# Reading a nanobody interface, one side chain at a time

How do you grip a protein surface where charged and oily groups sit side by side? Water solvates the charges well, so a binder that covers them has to offer something in return, while the nonpolar groups ask for a close fit in shape. That was the problem posed by our target, a DUF5753 domain-containing protein from Bradyrhizobium.

The target sequence: MIIECFGGGIVRLGEPLDFRRFKLVLHADAAPGTEAWPGITLLDDRDALVSIDLVPTLAGRPDDAGWDQRYAEMVDKAREHGWIDAERHAIRAHVERMS

The starting nanobody: EVQLVESGGGLVKPGGSLRLSCAASGFTLGPYGQAWFRQAPGKEREFVSKISPRGKTDYADSVKGRFTISRDNAKNSLYLQMNSLRAEDTAVYYCARAKPWESDDYSIWGQGTLVTVSS

Here is the predicted structure of the unmutated complex.
């Protein structure tokens, strides 16, 4: 599952049926030094926190009735692996930059 | 600044023991997996041991039973206890941090500490 950040504060969901992987992609027009994406915290140039509640609201989310349950299961597995920040209610992701 | 810094390397005789330390700064070790790698002169860097965020450990066959990886989250530090050392264990030892959601992809590396096993 990919959280795609674009310029102008735009966030979209890519690969929405891949519940085994999770990363953030900053597209070439994204300017993290001068703009922000609500529900996303850039911890440094390598890692981010993505709000658990943000992901189901993103453009690119399937209308499939089973998706919400599978997403909840993905979050539960991520918690078991230590990839959830419980205080911030957020998922850990590494950051990739598109050139 | 995000850093890993290795220490505790040195000269030791065959059959001896050494404990390596890896101090993390700028991030907390606990949410991530960590590993030790080593590189001998003229050879490719090789896997030694890893520990998951939940504490599951794994070892290369060449070190299994002699080396023990551990983590102290209170000290934000990773350790490698090396026992029954052999000449073949001579290398620069590196600690590394895995990316979230990845088990074998590492994004942060230390500068290394030299271990020499010699008579």
């Amino acid at each position: 599952m990919i959280i795609e950040c674009f310029g102008g504060g735009i966030v979209r969901l890519g690969e929405p049926l891949d519940f085994r992987r999770f990363k953030l992609v900053l597209h070439a027009d994204a300017a993290p030094g001068t703009e922000a994406w609500p529900g996303i915290t850039l911890l440094d140039d390598r890692d981010a926190l993505v709000s658990i509640d943000l992901v189901p609201t993103l453009a690119g989310r399937p209308d499939d009735a089973g998706w919400d349950q599978r997403y909840a299961e993905m979050v539960d597995k991520a918690r078991e692996h230590g990839w959830i920040d419980a205080e911030r209610h957020a998922i850990r992701a590494h950051v990739e930059r598109m050139s | 600044e995000v850093q890993l810094v290795e220490s505790g390397g040195g000269l030791v005789k065959p059959g001896g023991s050494l404990r390596l330390s890896c101090a993390a700064s700028g991030f907390t070790l606990g949410p991530y997996g960590q590993a030790w790698f080593r590189q001998a002169p003229g050879k490719e860097r090789e896997f030694v041991s890893k520990i998951s965020p939940r504490g599951k450990t794994d070892y290369a066959d060449s070190v299994k039973g002699r080396f023990t990886i551990s983590r102290d989250n209170a000290k934000n530090s990773l350790y490698l206890q090396m026992n029954s050392l052999r000449a073949e264990d001579t290398a620069v030892y590196y600690c590394a941090r895995a990316k979230p959601w990845e088990s074998d992809d590492y994004s942060i590396w230390g500068q290394g500490t030299l271990v020499t096993v010699s008579s």

All structures and binding outcomes here were predicted from models, not measured. At each step, a script made a mutation in the best design so far, which I'll call the parent.

## The CDR2 and CDR1 loops

We began with R54K, in the binder's CDR2 loop. Basically, it pushed predicted binding upward. Arg54 had rested against the target's Glu80 and His81, with a hydrogen bond to the Glu80 backbone, whereas lysine settled against Gly82. Elsewhere, the binder's Pro53 gained contact with target Gly82, its Pro100 with Trp83, and its Arg97 formed a salt bridge to Asp44. Perhaps the slimmer side chain let the whole interface seat better. Lys54 was carried forward.

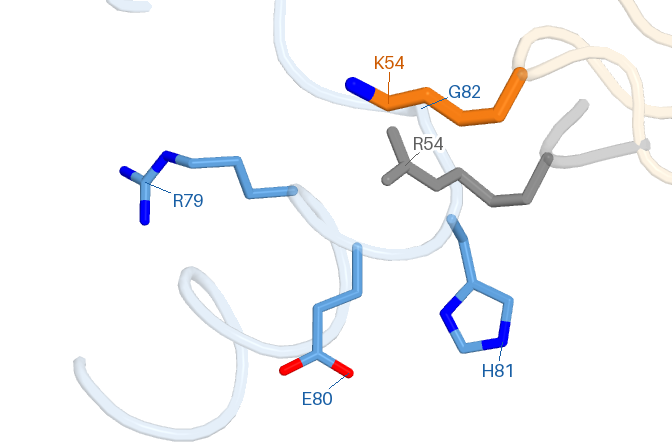
R54K near target Arg79, Glu80, His81 and Gly82, with the old side chain in gray, the new one in orange and target residues in blue. In every panel, a dashed line is a polar contact in that particular model; the text goes by what most predictions agree on, which may be fewer bonds.

Next came P31D, in CDR1. Against the parent, this variant won on predicted affinity. Proline had simply leaned on the target's Arg92. Aspartate kept that contact and added a salt bridge, so the likely benefit was a negative charge placed beside a positive one. Asp31 joined Lys54 in the parent.

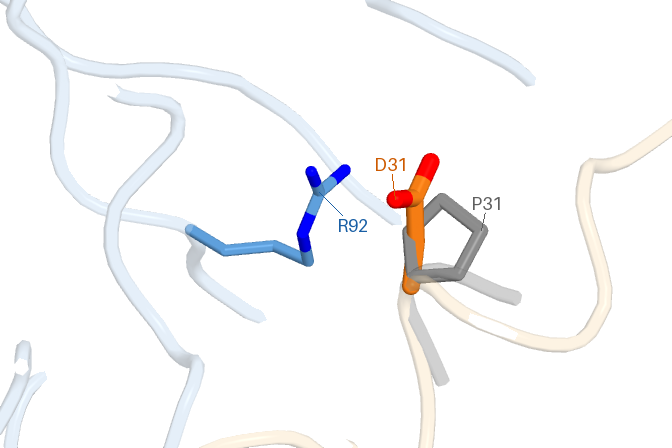
P31D beside the target's Arg92.

## CDR3, the pocket and the acidic patch

Then we moved to CDR3, with W101F. If this mutation was made, binding was expected to be poorer. Trp101 had occupied a pocket formed by the target's Arg20, Arg21, Phe22, Met74, Ala78, Trp83 and Ile91, and had hydrogen-bonded to the backbone of Arg92. Phenylalanine preserved much of the packing but lost Arg20, Met74 and the hydrogen bond. Its smaller ring, which has no NH, apparently did only part of the job.

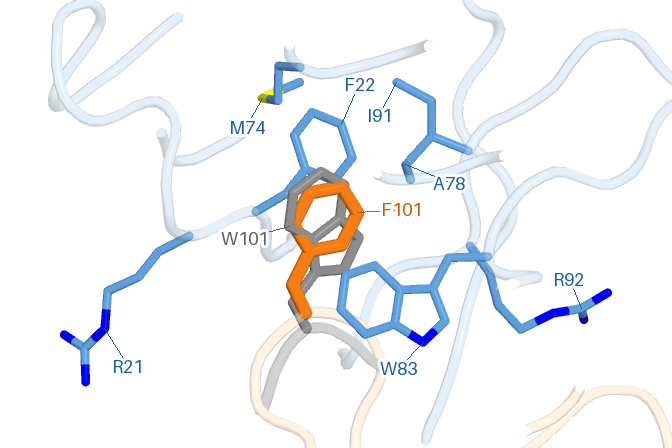
W101F among target Arg21, Phe22, Met74, Ala78, Trp83, Ile91 and Arg92.

W101H was computed against the same parent, and the outcome was strongly negative for binding. Histidine did keep the hydrogen bond to the target's Arg92 backbone, but its packing shrank to Phe22 and Trp83. I read this as a sign that the hydrogen bond could not make up for a poorly filled pocket.

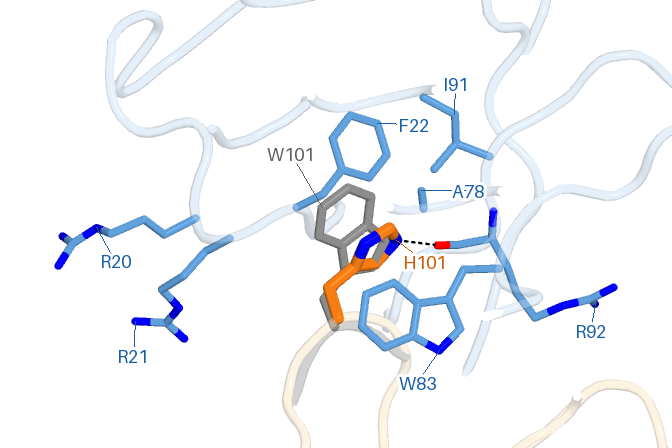
W101H among target Arg20, Arg21, Phe22, Ala78, Trp83, Ile91 and Arg92.

Farther along CDR3 came S107Q. Due to this mutation, the modelled interaction was undermined. Ser107 had used its backbone to hydrogen-bond with the target's Arg46. Glutamine bonded to Asp47 and His94 instead, while the binder's Pro100 lost touch with target Trp83. New hydrogen bonds can cost more than they return, and these may have disturbed the neighboring packing. Serine stayed.

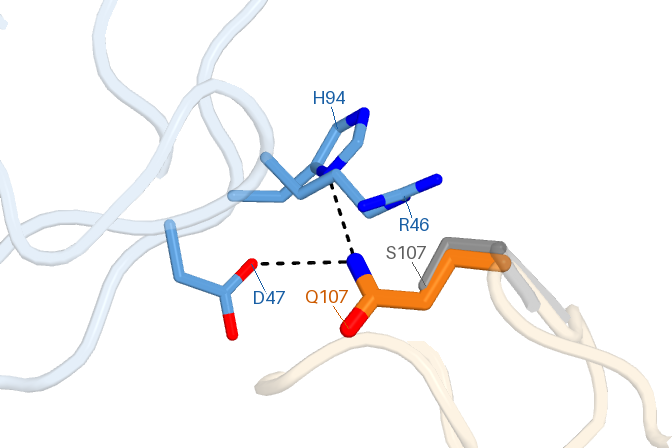
S107Q with target Arg46, Asp47 and His94.

Given R97I, at the base of CDR3, the model expected greatly diminished binding. Arg97 had formed salt bridges with the target's Asp44 and Asp47. With isoleucine, the complex could not be placed reliably, so I have no new contacts to describe. A short, branched hydrocarbon presumably left those carboxylates without a partner.

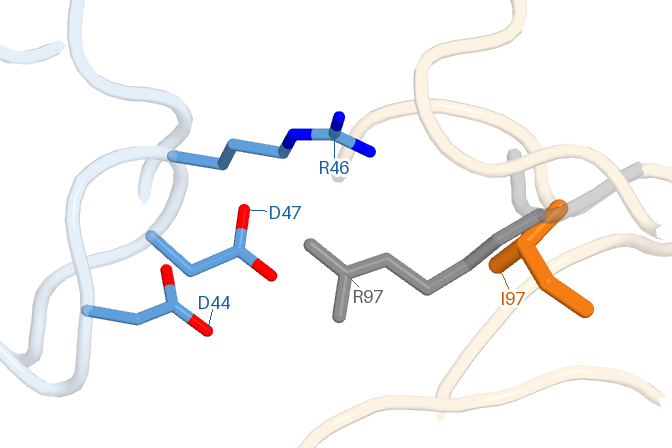
R97I near target Asp44, Arg46 and Asp47.

What about R97A? Basically, it pushed predicted binding far downward, and again no trustworthy arrangement emerged. Alanine is too small to crowd its neighbors, so isoleucine's branching was probably not the main trouble. Both mutations removed the positive charge and the reach that suited the target's aspartates. The parent kept Arg97.

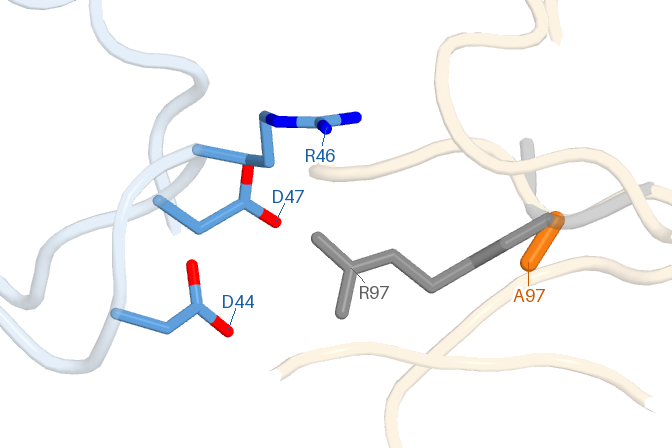
R97A, laid onto the earlier design's pose, near target Asp44, Arg46 and Asp47.

## Around the target's Gly82 and Trp83

The next step was P53L, in CDR2. Against the parent, it lost heavily on predicted affinity. Leucine touched the target's Gly82 just as proline had, although the neighboring binder residue, Lys54, lost its own contact there. That small change hardly explained so large a drop. Proline restricts the backbone, and it may have been holding the loop in a useful shape.

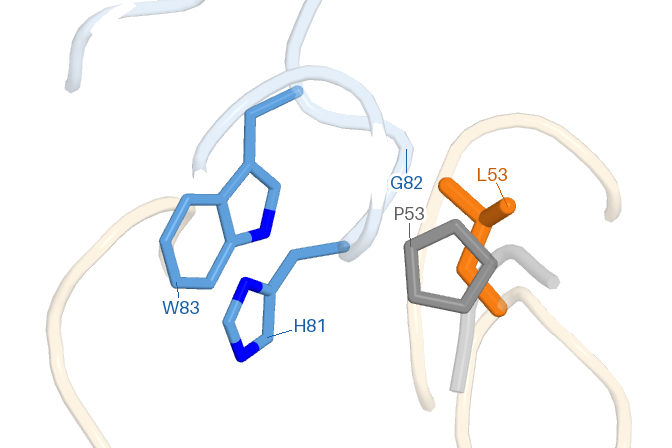
P53L beside target His81, Gly82 and Trp83.

If P100Y was made in CDR3, binding was predicted to be much poorer. Pro100 had nestled among the target's Asp47, Trp83, Arg92, Ala93 and His94, directly beside the binder's Trp101. The tyrosine variant gave no dependable picture of the complex. A large ring might not have fitted, or the loop might have needed proline's stiffness; this step could not separate those ideas.

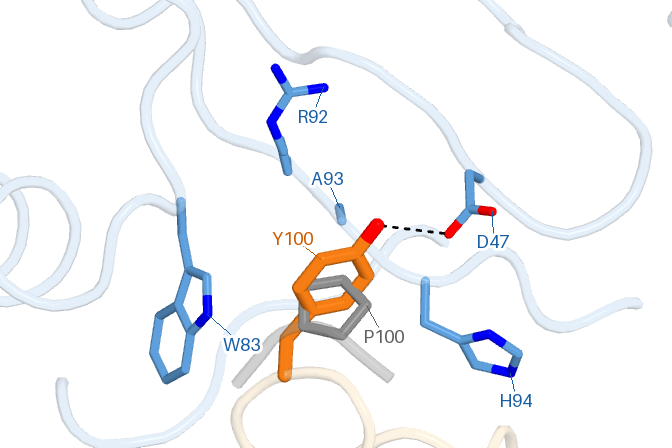
P100Y among target Asp47, Trp83, Arg92, Ala93 and His94.

One position along, W101L was computed against the parent and came out strongly negative for binding. Where tryptophan had spanned the target's pocket, leucine left the model unsure how the proteins met. Leucine is hydrophobic, but it has neither a broad, flat face nor a side-chain hydrogen-bond donor. Oiliness alone seemed insufficient.

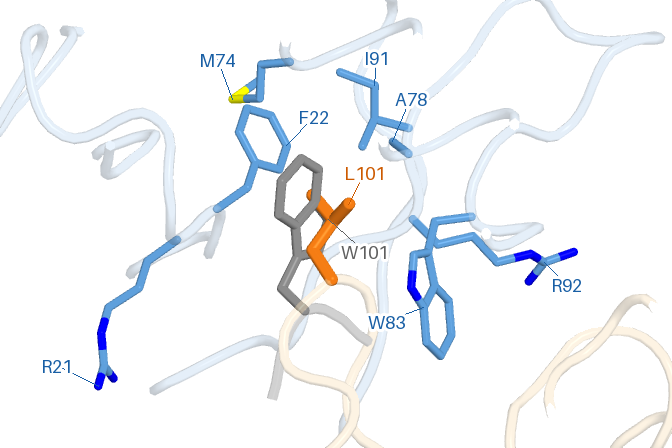
W101L with target Arg21, Phe22, Met74, Ala78, Trp83, Ile91 and Arg92.

Then came W101M, and due to it the predicted interaction was severely undermined. Methionine reached the target's Phe22, Ala78, Trp83 and Ile91, but gave up Arg20, Arg21, Met74 and the bond to the Arg92 backbone. In CDR2, the binder's Pro53 picked up target Trp83, while its Lys54 let go of Glu80, a contact present in the current parent. A flexible chain appeared to be a poorer substitute than phenylalanine's rigid ring.

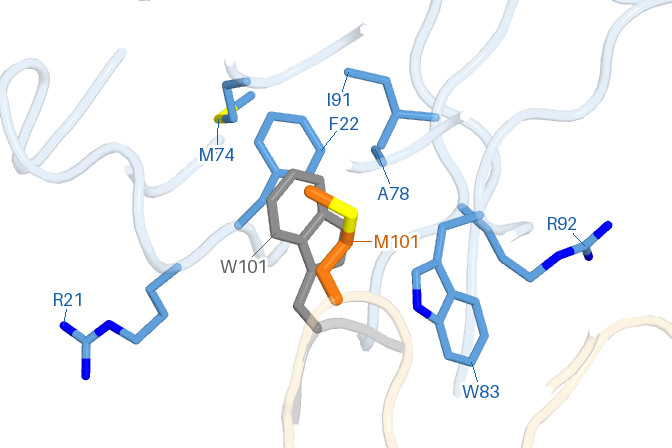
W101M with target Arg21, Phe22, Met74, Ala78, Trp83, Ile91 and Arg92.

Given P100W, the model expected sharply diminished binding. Proline's close fit against the target strand carrying Arg92, Ala93 and His94 gave way to a complex too uncertain to interpret. As with tyrosine, the mutation both added bulk and freed the backbone, and either could have been responsible.

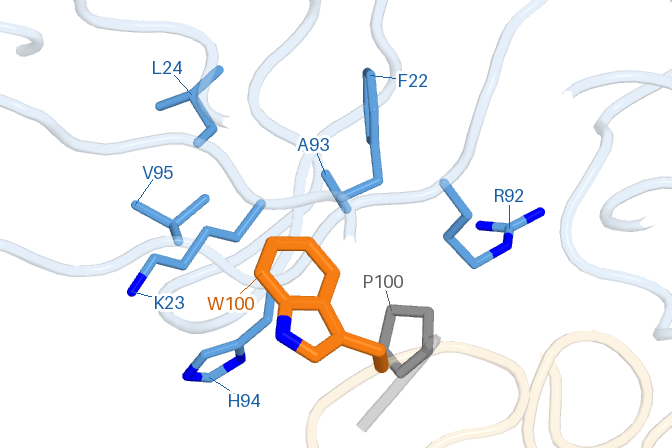
P100W, laid onto the earlier design's pose, with target Phe22, Lys23, Leu24, Arg92, Ala93, His94 and Val95.

Back in CDR2, the mutation was K54S. Basically, it pushed modelled binding downward. In this parent, Lys54 lay against the target's Glu80 and Gly82, whereas serine only grazed Glu80. Serine was probably too short, and losing a positive charge near a glutamate may also have mattered. Yet arginine had offered both length and charge and still ranked below lysine, so shape seemed to count too. Lys54 stayed.

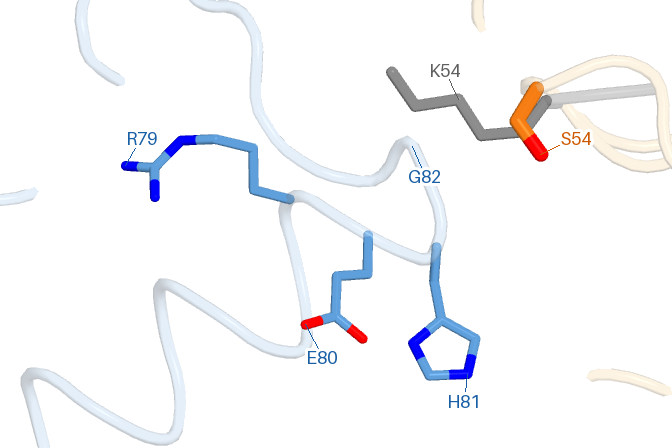
K54S near target Arg79, Glu80, His81 and Gly82.

We returned to CDR3 with P100V. Against the parent, this variant lost by a wide margin on predicted affinity. No convincing binding geometry replaced proline's contacts around the target's Trp83 and His94. Because valine is close to proline in size, bulk alone now looked like an inadequate explanation. The ring's particular shape, or its hold on the backbone, was a better candidate.

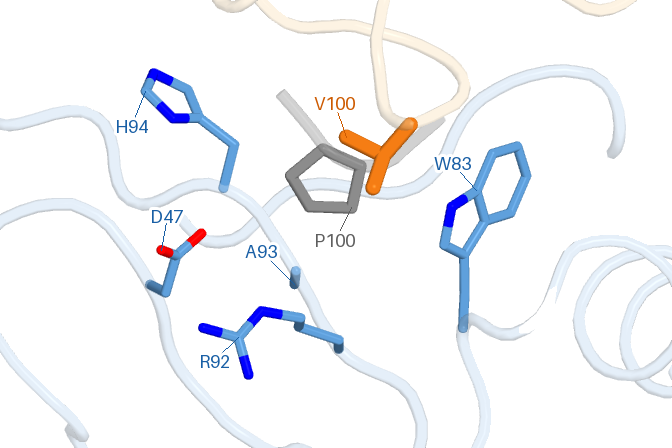
P100V among target Asp47, Trp83, Arg92, Ala93 and His94.

If W101Q was made, the prediction was for far poorer binding. Glutamine retained the hydrogen bond to the target's Arg92 backbone but packed only against Trp83. The binder's Pro53 also gained contact with Trp83, without rescuing the result. As with histidine, the polar interaction survived while most of the pocket went untouched, which pointed again to the value of tryptophan's large surface.

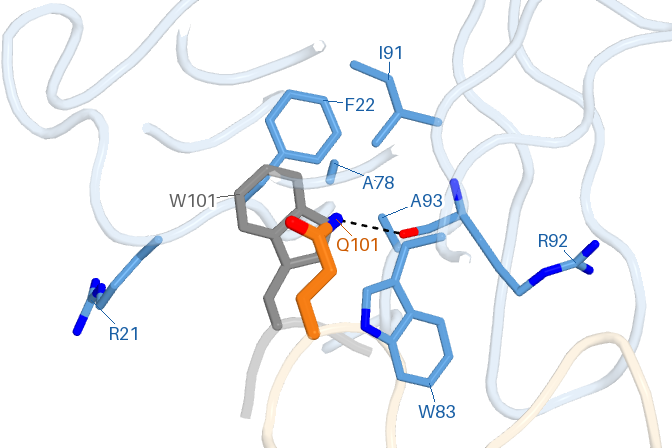
W101Q among target Arg21, Phe22, Ala78, Trp83, Ile91, Arg92 and Ala93.

## Behind and within the contact surface

Q34M, at the end of CDR1, was computed against the parent, and the outcome was positive for binding. Neither glutamine nor methionine made any lasting contact with the target, and the binder's Tyr32 actually lost a hydrogen bond to target Asp47. So the contacts did not explain the gain. Methionine may have packed better within the nanobody and supported its loops, but that is conjecture. Met34 was carried forward.

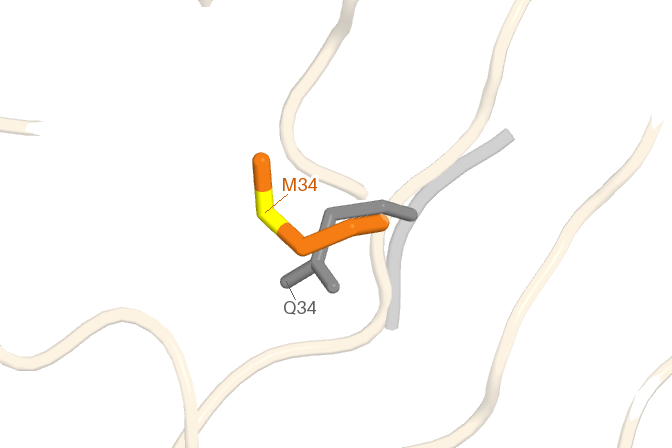
Q34M, with no target residue close enough to be drawn.

On that new parent came P100A. Due to this mutation, the modelled interaction was badly undermined. Alanine still touched the target's Arg92 and Ala93, but lost Asp47, Trp83 and His94. Small, medium and large replacements had all fared poorly, suggesting that proline supplied both a snug surface and a backbone shape that positioned the neighboring Trp101. Pro100 was retained.

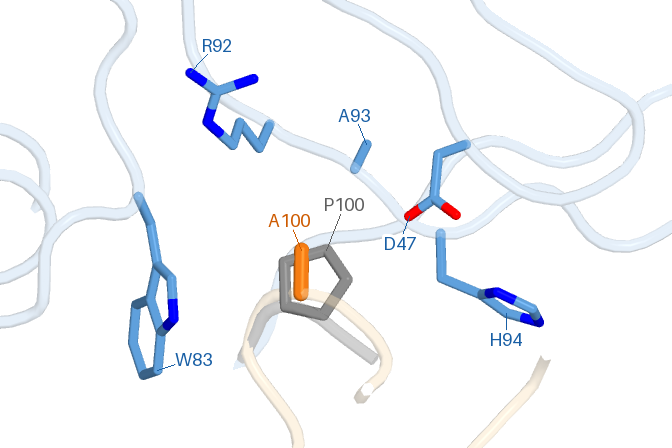
P100A among target Asp47, Trp83, Arg92, Ala93 and His94.

## The whole interface

The best design overall carried P31D/Q34M/R54K, and its predicted binding was far better than that of the starting nanobody, with a confidently modelled interface.

Its sequence: EVQLVESGGGLVKPGGSLRLSCAASGFTLGDYGMAWFRQAPGKEREFVSKISPKGKTDYADSVKGRFTISRDNAKNSLYLQMNSLRAEDTAVYYCARAKPWESDDYSIWGQGTLVTVSS

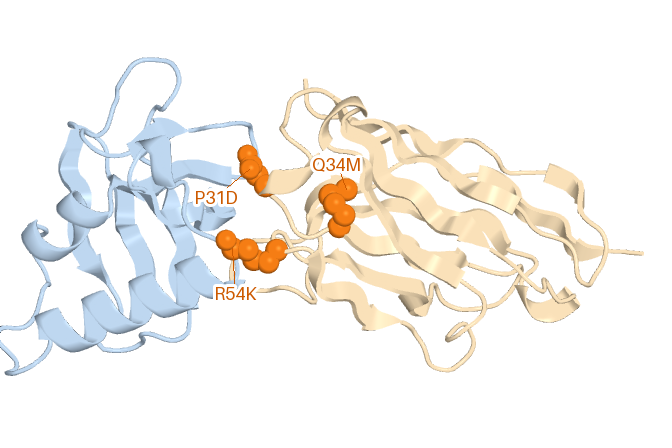
The final complex, with the target in pale blue, the binder in pale orange and the side chains that differ from the start as orange spheres.

So what did this target want from a binder? Above all, the predictions favored a CDR3 built around Arg97, Pro100 and Trp101. Position 97 called for a long, positive side chain to meet the target's Asp44 and Asp47. Position 100 called for proline's compact ring against target Trp83 and the strand from Arg92 to His94. Position 101 called for a large aromatic group that could both fill the pocket and hydrogen-bond to the target's Arg92 backbone, and among the residues tried only tryptophan did both.

Around that core, the models preferred aspartate at binder position 31 facing target Arg92, proline at 53, and lysine at 54 beside target Glu80 and Gly82. They also preferred serine over glutamine at 107, and methionine over glutamine at 34, away from the contact surface.

The predictions argued against removing the charge at binder position 97, replacing Pro53 or Pro100, shrinking Trp101, or shortening Lys54 to serine. They favored leaving the CDR3 core intact and adjusting charge and fit in the loops around it.